The starting design is a 70-residue minibinder that lays its second and third helices against a DUF736 domain-containing protein from an unclassified Bosea.

Target sequence: MIDIGSFQQSGDGYVGTLTTLSTTAELTFEPFERQSDKAPDFRILHAGREVGGAWRRQSKAGVAFLSVAIQDPSFPCPVRAALFQPRTPKSKSWPLVWDRSGTRD

Starting design: SKEGERAYKKVIAKLEEKKAKAKTDEEKEKAFISVFNFGTQQFYPNGGPPPSEKLFDDFMDKLLAWRNSD

The two are predicted to dock like this:
Amino acid sequence: MIDIGSFQQSGDGYVGTLTTLSTTAELTFEPFERQSDKAPDFRILHAGREVGGAWRRQSKAGVAFLSVAIQDPSFPCPVRAALFQPRTPKSKSWPLVWDRSGTRD
Amino acid sequence: SKEGERAYKKVIAKLEEKKAKAKTDEEKEKAFISVFNFGTQQFYPNGGPPPSEKLFDDFMDKLLAWRNSD
């Protein structure tokens, strides 16, 4: 089970907590006006500093999720994750799940 | 590719196993996360290029459809 965070919608972005064995950090996903086809749809901030990005993805049936990359000098390698929608309308929690795929983009 | 089809077969089997065992919403969400993690390991070992993006996308479609079902 590799659930490494929990987020909620905040305006046009998301706010939540990254939680690992060694790290607890509040992160903000801020909408980002793209300058190229490869630019993320969100930049990810910690204490006002950019630490990563997120890209909108969609399944064939139209189920949206985010592909997430977070990088920090203390990480042995970049953290990749997926941010999924709440399973039910009553839940406001968007789970952040560790993604071992590396670079799917 | 044959690698992609082997990965797909494994991940669909895992999905069906977890679907049969998950009875509560909590169990279903835990199963979803487990199957997603297993799927990324099968299709993207060591983070390399996938053997078939089409088959991975089909797996993801089935997985997310199940997660959102009642």

The binder's helix 2 crosses the target's strand residues Ala82, Phe84 and Val97 and reaches the loop at Asp99 and Arg100. Helix 3 meets the target's Lys60, Val63 and Phe65, and both helices contact its Arg87. Every structure and binding change here comes from a computer's assessment of predicted interfaces, not from measurement. Each step makes one replacement in the running best and is compared with it.

## Step 1: E53M

Q: The binder's Glu53 sits in a loop and makes no lasting contact with the target. Will E53M let the binder engage the target more strongly?

A: No, about as strongly, the prediction says. Methionine finds no regular partner either, so its hydrophobic side chain probably has nothing to bury against. The starting design remains the running best.

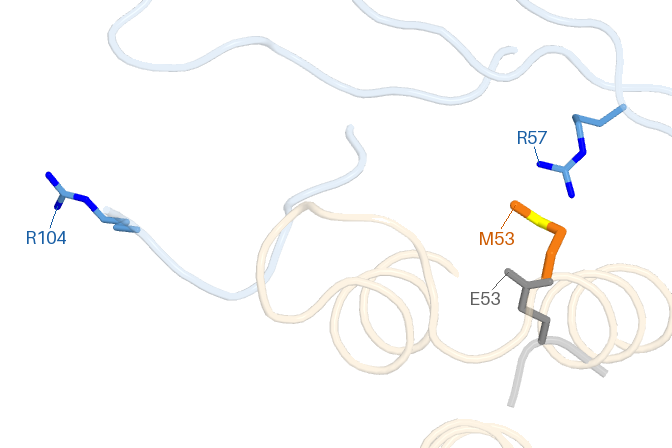
E53M near the target's Arg57 and Arg104, with the old side chain in gray, the new one in orange and target residues in blue. Here and below, any dashes link polar atoms that lie close in one sampled model; a bond that most other predictions lack is treated as absent in the text.

## Step 2: D58K

Q: Asp58, on the binder's helix 3, forms a salt bridge with the target's Lys60. What is your best estimate: does D58K strengthen, weaken or preserve binding?

A: It preserves binding, by this estimate. The bridge disappears, as does the hydrogen bond from the binder's Asp61 to the target's Ala61 backbone. Tolerance of a reversed charge suggests that this bridge contributes little. The replacement is not kept.

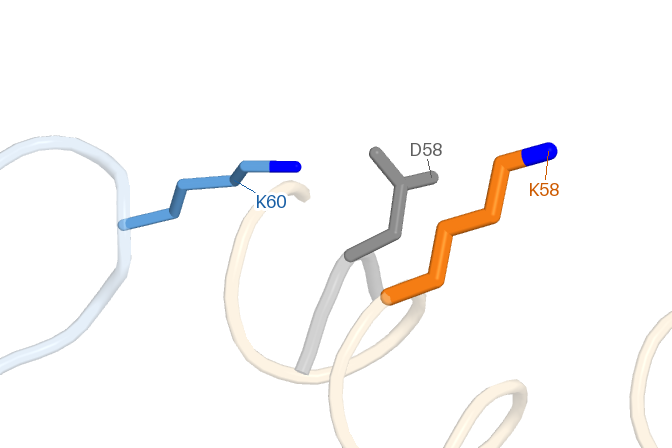
D58K beside the target's Lys60.

## Step 3: F32L

Q: Phe32, on the binder's helix 2, rests against the target's Phe84. Would F32L tighten or loosen the grip?

A: Loosen it greatly, in the model, which can no longer place the binder with confidence. Leucine is hydrophobic too, but it is smaller and lacks a flat ring, so the meeting of aromatic side chains probably matters. Phe32 stays.

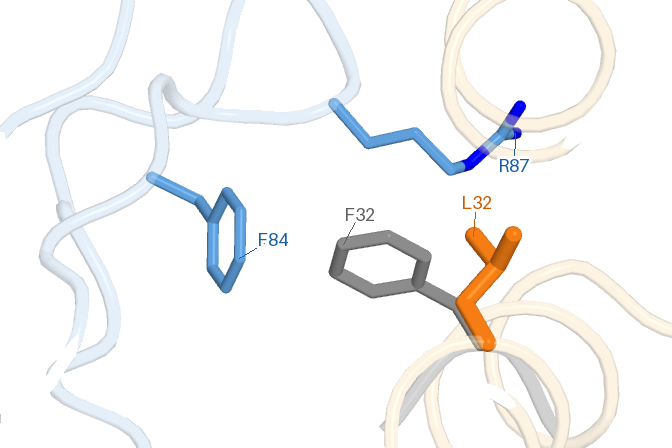
F32L, laid onto the earlier design's pose, with the target's Phe84 and Arg87.

## Step 4: R67A

Q: Arg67, on the binder's helix 3, hydrogen-bonds to the backbone of the target's Gln85. It also lies against the target's Arg87 and bonds to it through backbone. Does R67A make the binder stick better?

A: No, it makes predicted binding far worse, and no reliable pose emerges. Alanine retains the backbone but cannot reach as arginine does, so the long side chain likely secures this target loop. Arg67 stays.

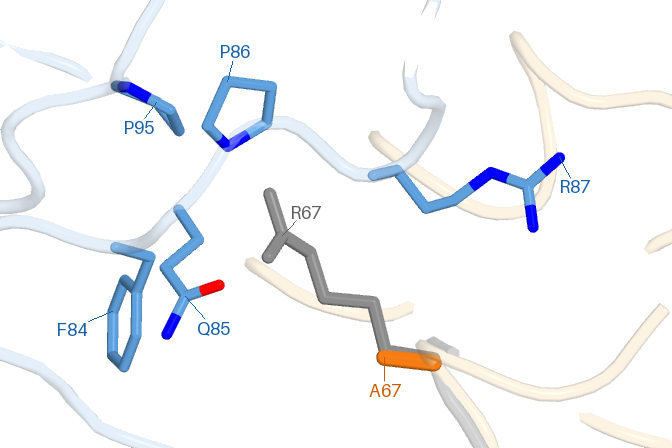
R67A, laid onto the earlier design's pose, with the target's Phe84, Gln85, Pro86, Arg87 and Pro95.

## Step 5: F36L

Q: Phe36, on the binder's helix 2, sits against the target's Ala82, Phe84 and Asp99. Is F36L a gain, a loss or neutral for binding?

A: A predicted loss. The binder's placement becomes uncertain, leaving no contacts to trust. Leucine plausibly covers too little of the surface that the ring spans, and it is not kept.

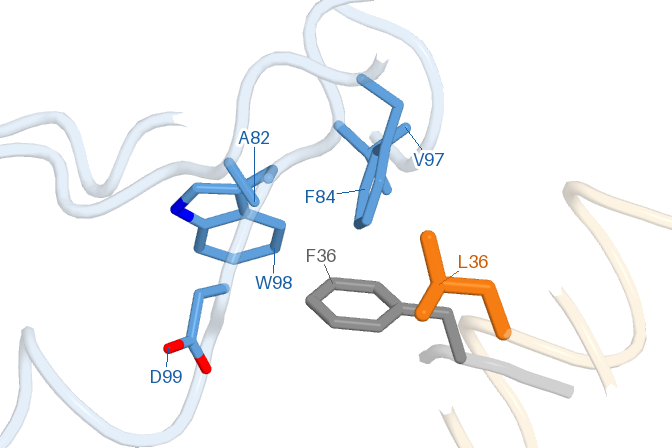
F36L with the target's Ala82, Phe84, Val97, Trp98 and Asp99.

## Step 6: F36Y

Q: Take the binder's Phe36 again, with its ring against the target's Ala82, Phe84 and Asp99. Will F36Y let the binder engage the target more strongly?

A: Yes, far more strongly, by prediction. Tyrosine keeps those contacts, adds the target's Val97 and hydrogen-bonds to Asp99. The binder's Asn37 and Thr40 gain bonds to the target backbone at Trp98 and Arg100, respectively. Its Lys30 and Ile33 leave the target's Met1, and Ile33 meets Ile2.

The ring likely preserves the coverage that leucine could not supply, while the hydroxyl suits the polar edge of the patch and may help seat the helix. F36Y enters the running best.

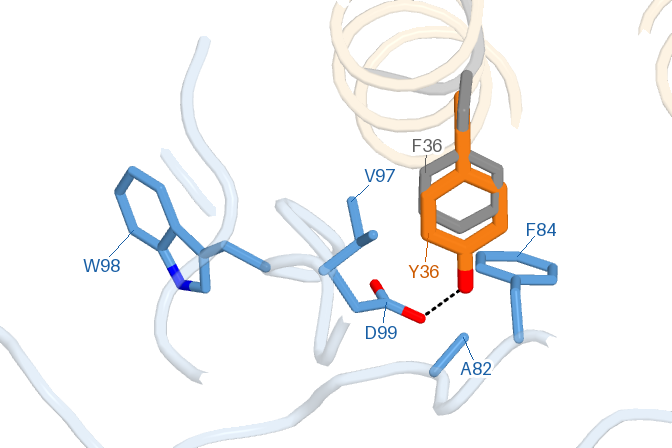
F36Y with the target's Ala82, Phe84, Val97, Trp98 and Asp99.

## Step 7: L64F

Q: Leu64, on the binder's helix 3, nestles among the target's Val63, Phe65 and Phe84. By your best estimate, does L64F strengthen, weaken or preserve binding?

A: It weakens binding sharply, by this estimate, and the model settles on no dependable arrangement. A larger, rigid ring probably crowds a space that leucine already fills. Leu64 stays.

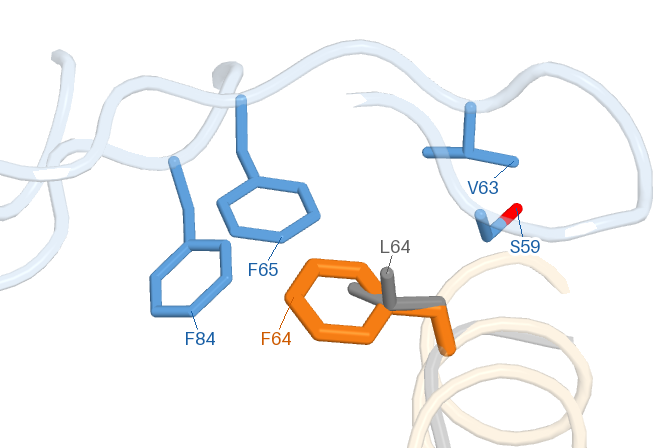
L64F, laid onto the earlier design's pose, with the target's Ser59, Val63, Phe65 and Phe84.

## Step 8: D25E

Q: Asp25, on the binder's helix 2, lies against the target's Arg87 and forms a salt bridge with it. Would D25E tighten or loosen the grip?

A: Neither, the model suggests. Glutamate keeps the bridge, presumably because a flexible arginine can accommodate either length of acid. Elsewhere, the binder's Asn37 gains contact with the target's Ile2, while its Gln41 loses a bond to the Thr103 backbone and contact with Asp105. The running best is unchanged.

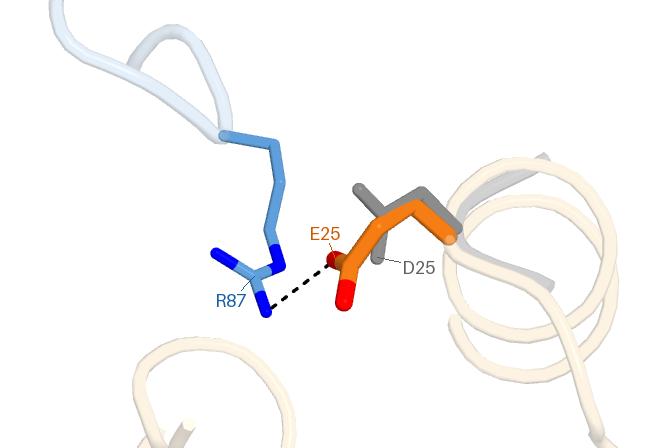
D25E beside the target's Arg87.

## Step 9: D61Q

Q: Asp61, on the binder's helix 3, leans on the target's Lys60 and hydrogen-bonds to the backbone of Lys60 and Ala61. Does D61Q make the binder stick better?

A: No, computed binding is far worse. Glutamine makes no persistent contact, and the pose shifts. The binder's Tyr36 parts from the target's Asp99, and its Asn37 loses the bond to Trp98. A short carboxylate is well suited to accepting bonds from a loop's backbone NH groups, and the longer, neutral amide probably cannot supply that anchor. Asp61 stays.

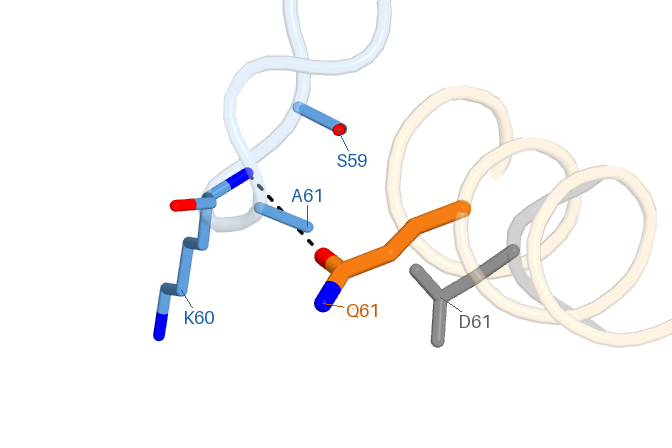
D61Q with the target's Ser59, Lys60 and Ala61.

## Step 10: N37Q

Q: Asn37, on the binder's helix 2, touches the target's Met1 and Arg100 and hydrogen-bonds to the backbone of Trp98. Would you label N37Q a gain, a loss or neutral?

A: A predicted gain. Glutamine bonds to the target backbone at both Ile2 and Trp98 and lies against Val97 and Arg100. It gives up Met1, and the binder's Tyr36 no longer rests against the target's Asp99. The extra methylene likely lets the amide bridge separate stretches of backbone. N37Q joins F36Y in the running best.

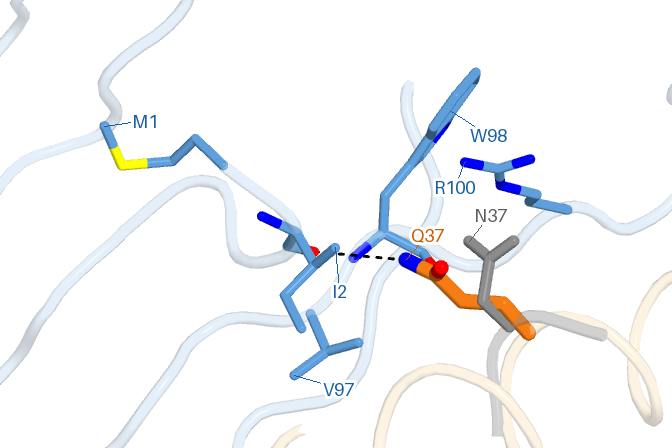
N37Q with the target's Met1, Ile2, Val97, Trp98 and Arg100.

## Step 11: A65K

Q: Ala65, on the binder's helix 3, has no consistent contact with the target. Will A65K let the binder engage it more strongly?

A: No, about as strongly, in the model. Lysine only grazes the target's Ala61 and probably stays mostly in solvent. It is not carried forward.

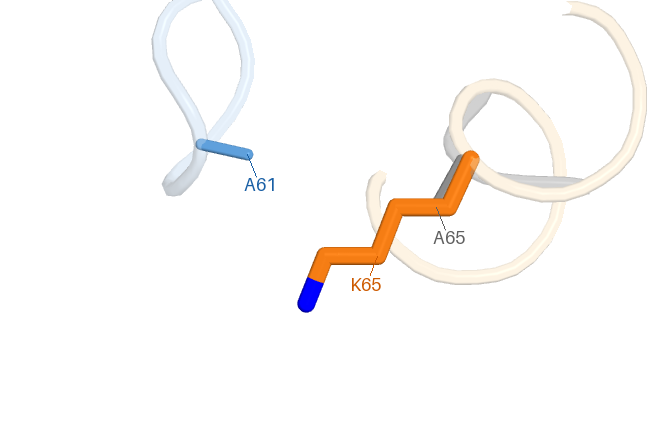
A65K near the target's Ala61.

## Step 12: K28L

Q: Lys28, on the binder's helix 2, holds a positive charge close to the target's positive Arg87. What is your estimate: does K28L strengthen, weaken or preserve binding?

A: It preserves binding, by this estimate. Leucine settles against Arg87, as does the binder's Glu29. Removing a like charge sounds helpful, but water and the binder's nearby Asp25 may already soften the repulsion. Lys28 stays.

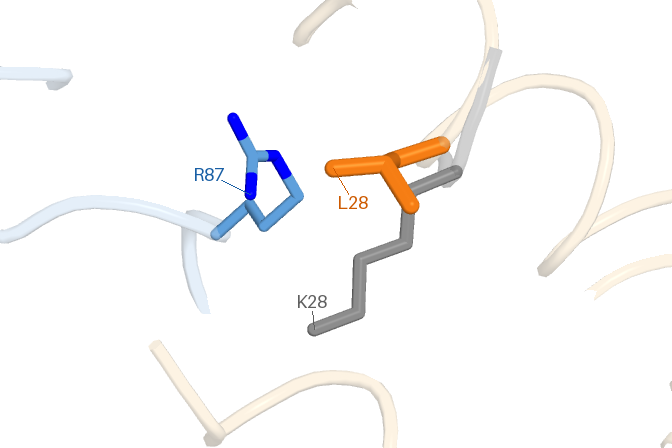
K28L beside the target's Arg87.

## Step 13: Y44N

Q: Tyr44, in a binder loop, rests on the target's Ser101 and shares a backbone-to-backbone hydrogen bond with Gly102. Would Y44N tighten or loosen the grip?

A: Tighten it, by prediction. Asparagine keeps both interactions and adds a hydrogen bond to Ser101. A compact amide likely fits this small, polar stretch better than a bulky ring does.

The binder's Glu29 also gains contact with the target's Arg87, while hydrogen bonds from its Tyr36 to Asp99 and its Gln41 to Thr103 drop out. So the benefit of Tyr36 may not rest on that bond alone. Y44N joins the running best.

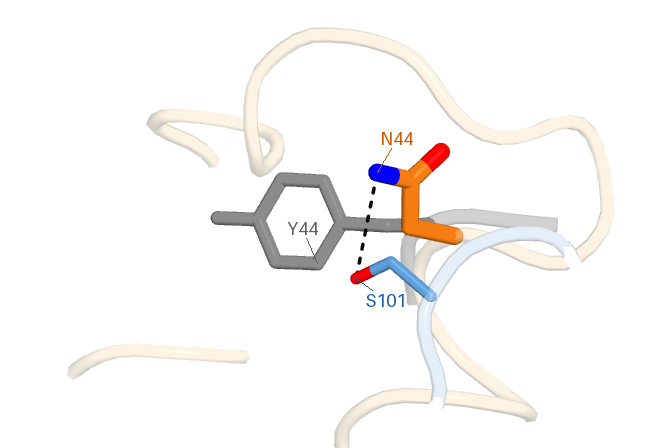
Y44N beside the target's Ser101.

## Step 14: D70N

Q: Asp70, the binder's last residue, has no stable partner on the target. Does D70N make the binder stick better?

A: No, predicted binding stays roughly where it was. Asparagine also remains unengaged, so the side-chain charge here seems unimportant. The replacement is not kept.

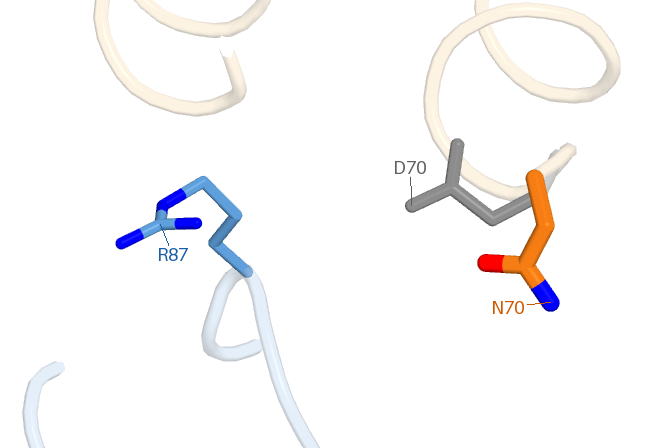
D70N with the target's Arg87.

## Step 15: G47N

Q: Gly47, in a binder loop, just brushes the target's Ser101 and Gly102. Is G47N a gain, a loss or neutral?

A: A predicted loss. Asparagine presses against Gly102, but the binder's Gln42 loses its hydrogen bond to the target's Asp105. Glycine may permit a turn or a close approach that a side chain disturbs, though the contacts do not settle this. Gly47 stays.

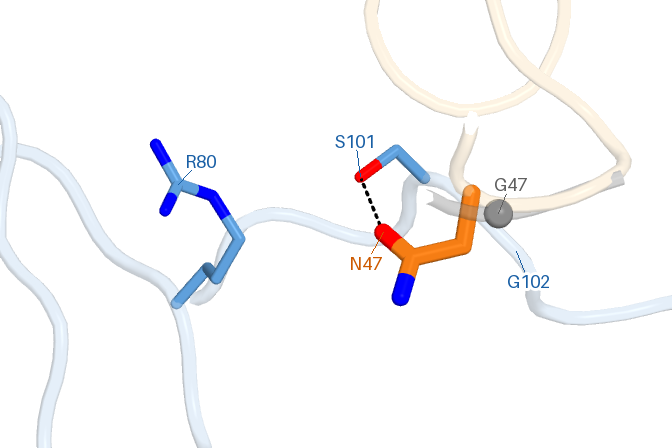
G47N with the target's Arg80, Ser101 and Gly102.

## Step 16: D25E

Q: With Gln37 and Asn44 now in place, the binder's Asp25 still forms its salt bridge with the target's Arg87. Will D25E let this binder engage the target more strongly?

A: No, about as strongly, the prediction says. This time a backbone hydrogen bond with Arg87 replaces the bridge. The binder's Tyr36 regains its bond to the target's Asp99, and its Lys28 no longer sits close to Arg87. Either acid seems to serve, and Asp25 stays.

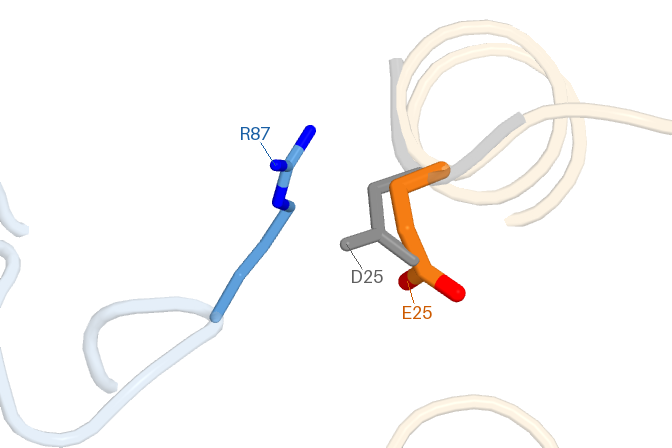
D25E beside the target's Arg87.

## The resulting design

The overall best carries F36Y, N37Q and Y44N. It is predicted to bind far better than the starting design, with a confidently modelled interface.

Final design: SKEGERAYKKVIAKLEEKKAKAKTDEEKEKAFISVYQFGTQQFNPNGGPPPSEKLFDDFMDKLLAWRNSD

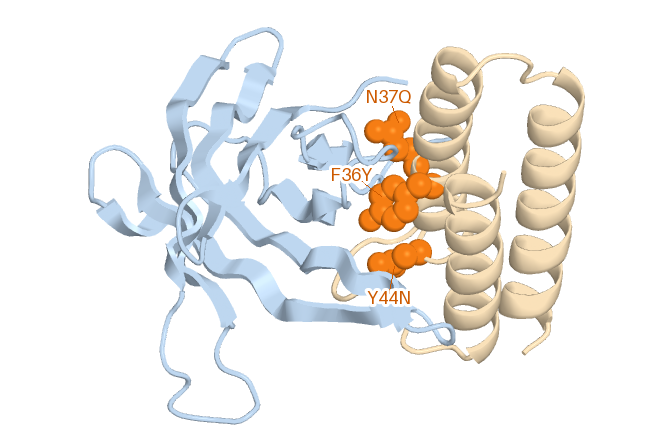
The whole final complex, with the target in pale blue, the binder in pale orange and side chains that differ from the start as orange spheres.

## What this target wants

The predictions favor a closely fitted hydrophobic core around the target's Phe84. On the binder, that means an aromatic ring at 32, tyrosine at 36 and leucine at 64. Around the core, they favor polar groups that reach the target's backbone: glutamine at 37 for Ile2 and Trp98, aspartate at 61 for Lys60 and Ala61, and arginine at 67 for Gln85. In the binder loop facing the target's Ser101 and Gly102, they favor asparagine at 44 and glycine at 47.

They argue against shrinking the binder's rings at 32 and 36 to leucine, enlarging 64 to phenylalanine, trading Asp61 for glutamine, trimming Arg67 or putting asparagine at 47. The replacements tried at binder positions 25, 28, 53, 58, 65 and 70 barely move predicted binding, which suggests that side-chain shape and backbone hydrogen bonds deserve attention before peripheral charges.